# Reading a minibinder's interface with DinB

The target is the damage-inducible protein DinB. Its site combines a mixed hydrophobic and charged helical surface with neighboring strands and proline-containing loops.

Target sequence: MANSEREMWLQTREMELQTTVRVLKAVPTHRLDYRPHEKSRSVKELAWVFASEEGFLNMIINGKIEMDQLGAPPQIPETMDAIIAGLESSFKASNDRVRTMSDDGFNAMMDFFTAPGQMGKMRKGDLLWMMVMDHVHHRGQMSVYLRLVGGKVPSIYGPTADEPWM

Starting binder, 76 residues in three helices: MSSPDSSSPEGYQVAMMFMGYIKGLQEVVYLARSEGNKEDEEKAQQYLRAIFDPDFRGGKSFEELIKEVEEFLSFF

Predicted starting complex, target first:
Amino acid sequence: MANSEREMWLQTREMELQTTVRVLKAVPTHRLDYRPHEKSRSVKELAWVFASEEGFLNMIINGKIEMDQLGAPPQIPETMDAIIAGLESSFKASNDRVRTMSDDGFNAMMDFFTAPGQMGKMRKGDLLWMMVMDHVHHRGQMSVYLRLVGGKVPSIYGPTADEPWM
Amino acid sequence: MSSPDSSSPEGYQVAMMFMGYIKGLQEVVYLARSEGNKEDEEKAQQYLRAIFDPDFRGGKSFEELIKEVEEFLSFF
Repeated sequence: MANSEREMWLQTREMELQTTVRVLKAVPTHRLDYRPHEKSRSVKELAWVFASEEGFLNMIINGKIEMDQLGAPPQIPETMDAIIAGLESSFKASNDRVRTMSDDGFNAMMDFFTAPGQMGKMRKGDLLWMMVMDHVHHRGQMSVYLRLVGGKVPSIYGPTADEPWM
Repeated sequence: MSSPDSSSPEGYQVAMMFMGYIKGLQEVVYLARSEGNKEDEEKAQQYLRAIFDPDFRGGKSFEELIKEVEEFLSFF
């Protein structure tokens, strides 16, 4: 029997987390404060984006974007190990909520912008997939940071110069 | 699970655009706080509020608000 879209989303999330953790572990621990540009996030700030975005994702799961929590300051852990632990914990919590959701719940409509200045109805599943795309985008950014700070770029979707297949 | 919902392609594109504005402004809040830049932090928070609540737009049209948001974000 084919997996439901919700089950495929969960499978994708679990696979992408494992890949992201491998990328984060490749960061030299003495380079967490490095910025490629004054307007860019530091390595530490970019790494924490993966965990902090789970807050927005949880609002999508709730079915409502809560304005009073938008822009709330993240507490960025001081070490990469703590960042990874926080990311893993946040991903597990979000994924457990989606796992206990029905497939009808995954397809439920919620308010979001569908026209300029106008709230319409968007399917939760569509917004949840947008968050996966954003996660992958930021991981691509992190891979560039790895080259800049002297880290090795791990295999994400295939061999790299640093991790050829055996 | 069933097929994707019946939202129009235009509605989907708008949702992606606003997700981008909201997330971009939230990132400016985080960056401004880490740098102690109160002016940018407050401005980003004000734009976030105004996007969701017409009462906080100060009489600006939504189009005028989004023009300001895009200009503001272009510096980041």

Every structure and outcome here is computed, and no affinity has been measured. Each mutant carries a single replacement in the binder and is compared with the incumbent, the best design so far.

## The proline loop and its surroundings

Binder Arg33, in the first helix, rests on target Ala72 and Pro73. Would methionine in its place likely compromise the binder's hold?

Prediction: Unlikely; the hold probably stays the same. Methionine keeps Pro73 but leaves Ala72, suggesting that the positive charge is dispensable. The starting design remains the incumbent.

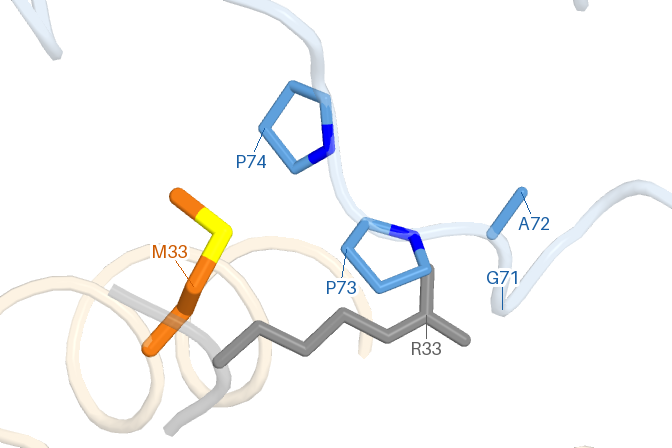
Methionine (orange) in place of binder Arg33 (gray), with target Ala72 and Pro73 among the residues in blue. The close-ups each come from a single predicted structure, whose polar contacts are dashed; the text follows the consensus of the predictions, so the two can differ.

Binder Leu48, in the second helix, grazes target Met67 and Leu70. Does glutamate in its place do anything to binding?

Prediction: Yes, it weakens it, and the replacement is dropped. Glutamate lies against Met67, probably paying to shed water from a charge that has no partner on this hydrophobic patch.

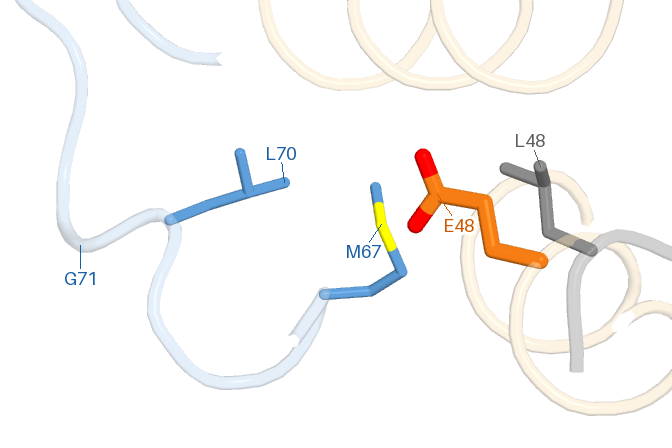
Glutamate in place of binder Leu48, with target Met67, Leu70 and Gly71.

## The edges of the site

Binder Phe75, in the third helix, only brushes target Lys39. What follows for binding with glutamate in its place?

Prediction: Unaltered binding, so the incumbent stays. Glutamate is just as peripheral and forms no salt bridge with the lysine. Opposite charges apparently need closer contact to help.

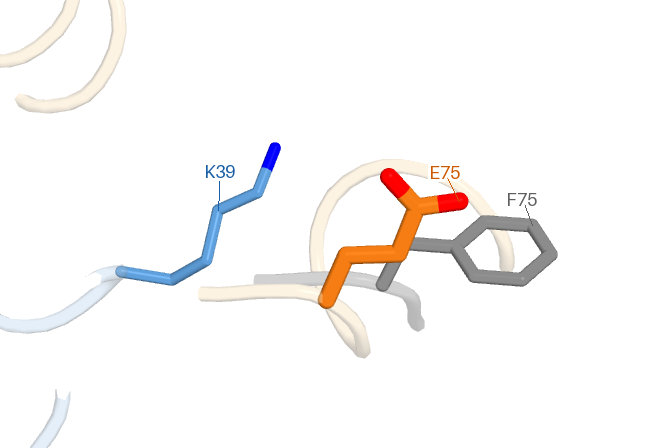
Glutamate in place of binder Phe75, with target Lys39.

Binder Phe62, also in the third helix, covers target Pro116 and Gly117. Would tyrosine in its place be likely to loosen the hold?

Prediction: Probably not; the hold stays about the same, and phenylalanine is retained. Tyrosine covers the same residues, and its hydroxyl finds no hydrogen-bond partner on the target.

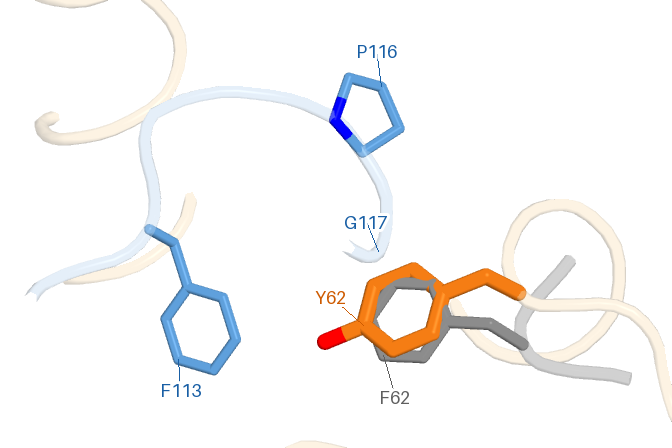
Tyrosine in place of binder Phe62, with target Phe113, Pro116 and Gly117.

## Along the proline loop

Does leucine in place of binder Arg33, which lies on target Ala72 and Pro73, affect binding at all?

Prediction: Not really; it is neutral, and arginine stays. Leucine settles on target Pro73 and Pro74. As with methionine, a nonpolar stretch of side chain seems to be enough here.

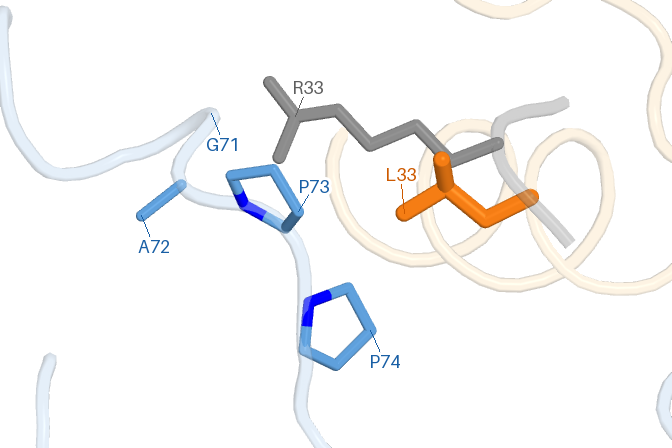
Leucine in place of binder Arg33, with target Ala72, Pro73 and Pro74.

Binder Tyr30, a turn earlier in the helix, also leans on target Ala72 and Pro73. What is the consequence of glutamate in its place?

Prediction: Essentially unchanged binding, so tyrosine stays. Glutamate still touches Pro73 and hydrogen-bonds to target Ser52, which may make up for the missing ring.

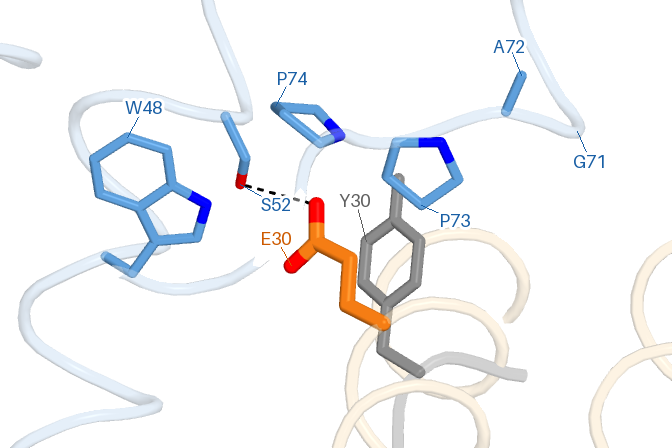
Glutamate in place of binder Tyr30, with target Trp48, Ser52 and Pro73.

## The charged patch and the binder's second helix

Binder Glu35, late in the first helix, has no lasting contact with the target. Would arginine in its place likely compromise the hold?

Prediction: Unlikely; the hold would probably tighten, and this mutant becomes the incumbent. Arginine forms a salt bridge with target Glu45 and a hydrogen bond to the backbone of target Ser40. These appear to outweigh its approach to a like charge, the target's own Arg35.

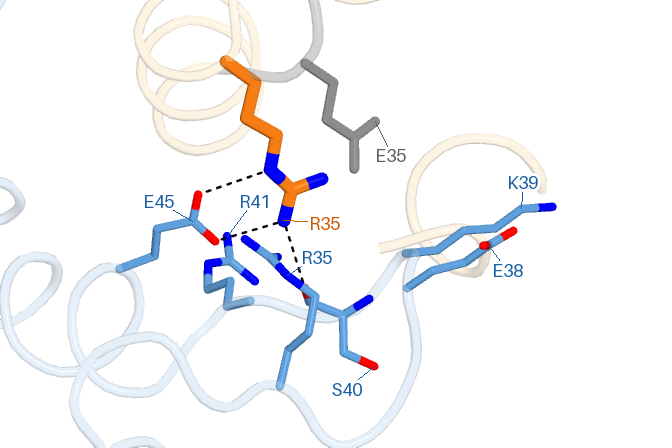
Arginine in place of binder Glu35, with target Arg35, Ser40, Arg41 and Glu45.

Binder Arg49, in the second helix, likewise has no steady target partner. Does lysine in its place do anything to binding?

Prediction: Not really, and the incumbent is unchanged. Lysine keeps the charge and also makes no steady contact, so the target presumably senses little difference.

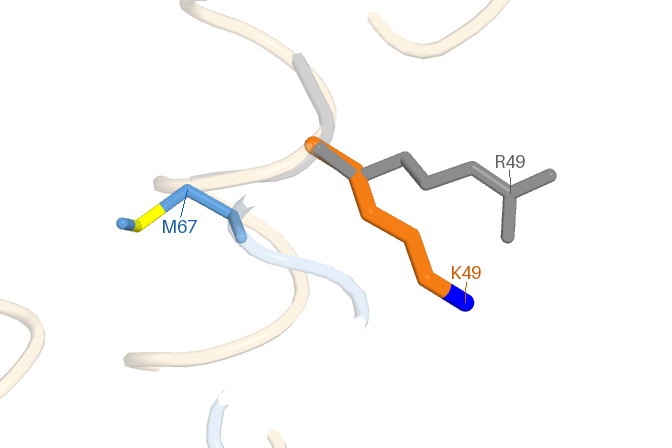
Lysine in place of binder Arg49, with target Met67.

Binder Leu31, in the first helix, sits against target Arg41 and Glu45 in the incumbent. How does binding fare with isoleucine in its place?

Prediction: Enhanced binding; the new incumbent carries both Ile31 and Arg35. Isoleucine touches the same residues, so its own contacts do not explain the gain. Nearby, binder Glu27 now meets target Val49 and binder Val29 meets target Pro73, hinting that the helix seats a little differently.

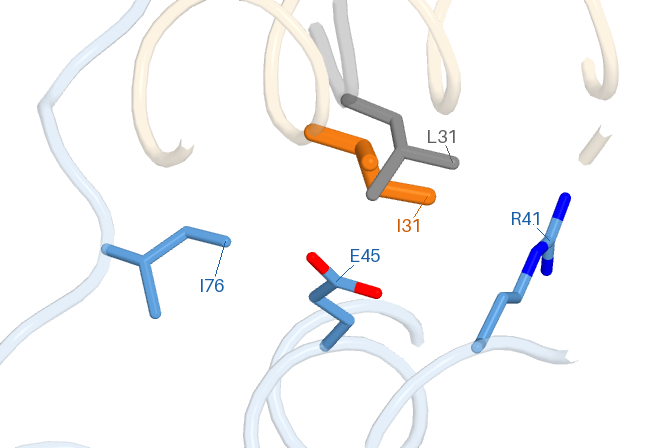
Isoleucine in place of binder Leu31, with target Arg41, Glu45 and Ile76.

## The aromatic strand and adjoining loop

Binder Phe18, in the first helix, nestles against target Phe112, Phe113 and Pro116. Would lysine in its place be likely to weaken the hold?

Prediction: Yes, probably severely, and the mutant is discarded. Lysine retains only Phe113. The likely cost is twofold: a broad ring leaves a hydrophobic cluster, and an unpaired charge enters it.

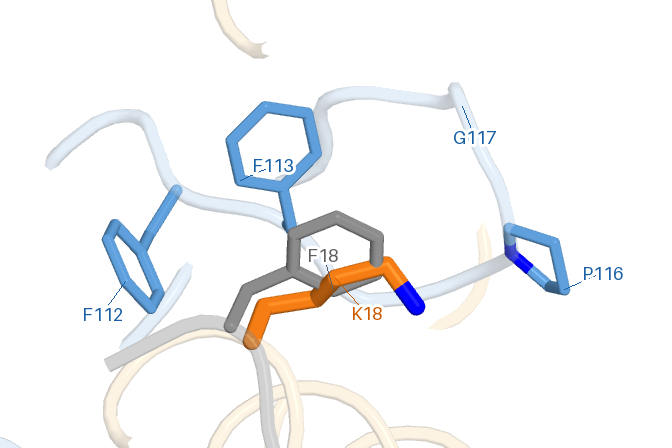
Lysine in place of binder Phe18, with target Phe112, Phe113 and Pro116.

Binder Phe62 still covers target Pro116 and Gly117. With Ile31 and Arg35 present, does tyrosine in its place change binding?

Prediction: No, it is again neutral and is not adopted. The same packing persists, suggesting that either ring serves.

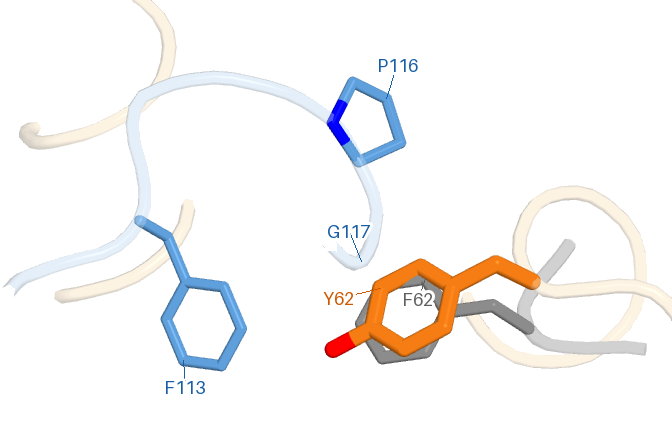
Tyrosine in place of binder Phe62, with target Pro116 and Gly117.

## The helical face and its rim

Binder Tyr30 now lies against target Ser52 and Pro73. What follows from leucine in its place?

Prediction: Unaltered binding, leaving the incumbent as it is. Leucine contacts target Trp48, Pro73 and Ile76. With aromatic, acidic and aliphatic residues all faring alike, this position looks permissive.

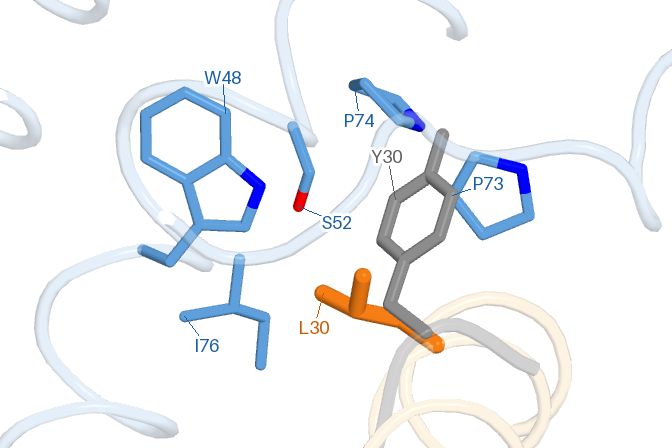
Leucine in place of binder Tyr30, with target Trp48, Ser52, Pro73 and Ile76.

Binder Gln26, in the first helix, skims target Met67, Leu70 and Pro73. Would methionine in its place likely compromise the hold?

Prediction: Unlikely; the hold probably stays the same, and glutamine is kept. Methionine fits against target Phe56, Met67 and Leu70, while binder Lys23 loses its packing on target Glu53. The contacts do not clearly show why the added hydrophobic packing brings no gain.

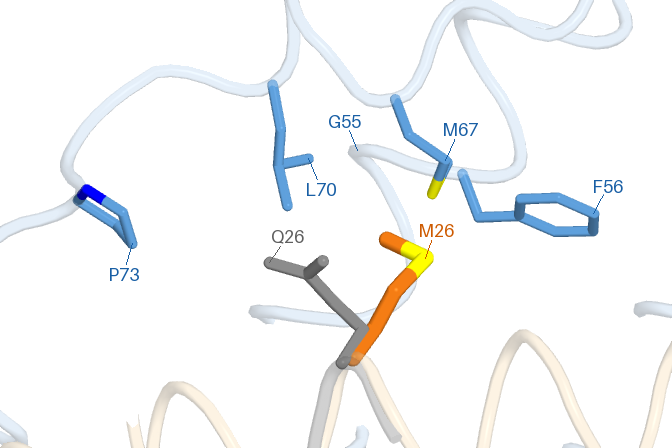
Methionine in place of binder Gln26, with target Phe56, Met67 and Leu70.

Binder Lys23, midway along the first helix, lies across target Glu53, Phe56, Met131 and Asp134 and forms salt bridges with the acidic ones. Does leucine in its place do anything to binding?

Prediction: Yes, it strengthens it, and Leu23 joins Ile31 and Arg35 in the incumbent. Leucine keeps the same neighbors without the salt bridges. Beside Phe56 and Met131, those bridges may not have repaid the cost of partly burying a charge. Binder Ile22 also gains contact with target Leu70, though it loses Phe113.

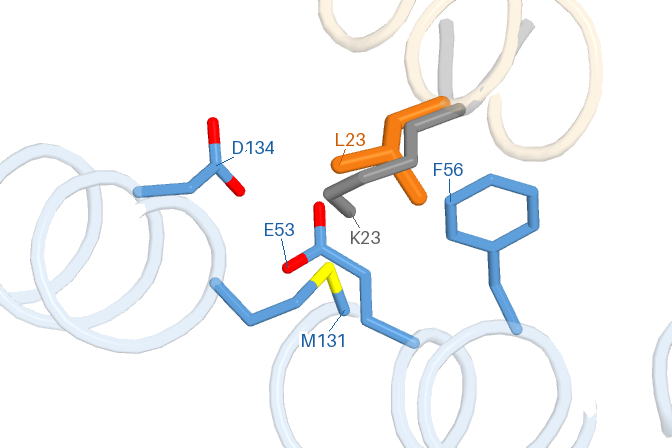
Leucine in place of binder Lys23, with target Glu53, Phe56, Met131 and Asp134.

Binder Ser34, late in the first helix, lightly touches target Glu45 and Ile76. What is the consequence of aspartate in its place?

Prediction: Binding is about the same, so serine stays. Aspartate rests on Ile76 and forms a salt bridge with target Lys44, but it also approaches target Glu45 and Glu78. Attraction and repulsion plausibly cancel.

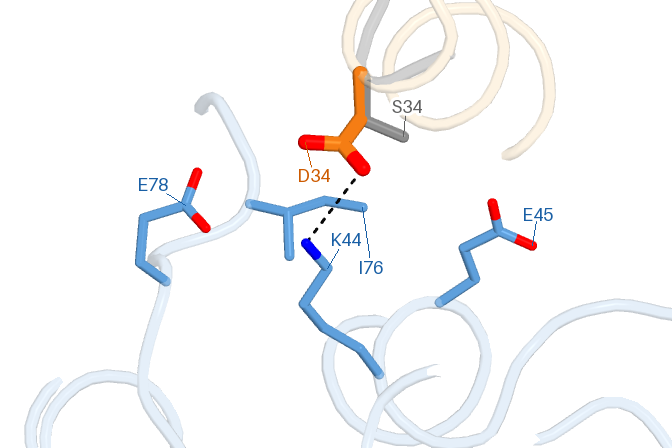
Aspartate in place of binder Ser34, with target Lys44, Glu45, Ile76 and Glu78.

## The whole interface

The best design overall has leucine in place of Lys23, isoleucine in place of Leu31 and arginine in place of Glu35. It is predicted to bind far better than the starting design, and its interface is modelled with confidence.

Final sequence: MSSPDSSSPEGYQVAMMFMGYILGLQEVVYIARSRGNKEDEEKAQQYLRAIFDPDFRGGKSFEELIKEVEEFLSFF

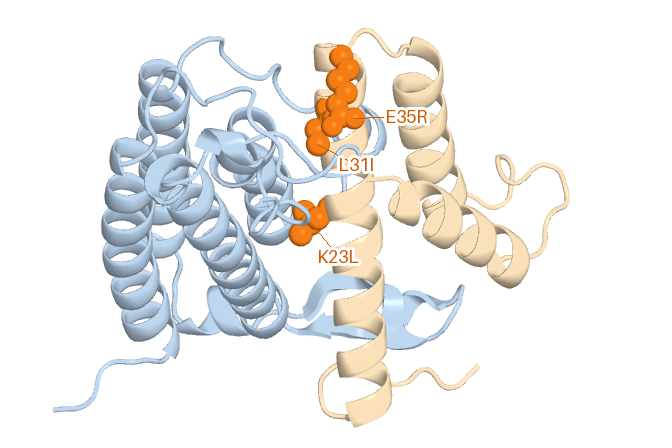
The final complex, with the target in pale blue, the binder in pale orange and the side chains that differ from the start as orange spheres.

The predictions favor a largely hydrophobic first helix. Binder position 18 is best left as phenylalanine beside target Phe113, and position 23 prefers leucine to lysine over target Phe56 and Met131. Binder Ala15, Met19, Ile22 and Phe52 fill out this modelled core, although none was varied.

At the charged patch, the predictions favor isoleucine at binder position 31, against target Arg41 and Glu45, and arginine at position 35, reaching that same glutamate. Binder positions 26, 30, 33, 34, 49, 62 and 75 tolerate the alternatives tried without benefiting from them.

The changes to avoid put unpaired charges against hydrophobic surface, as with lysine at binder position 18 or glutamate at position 48. Even a salt bridge is no guarantee of a predicted gain: its worth seems to depend on how buried it is and which other charges surround it.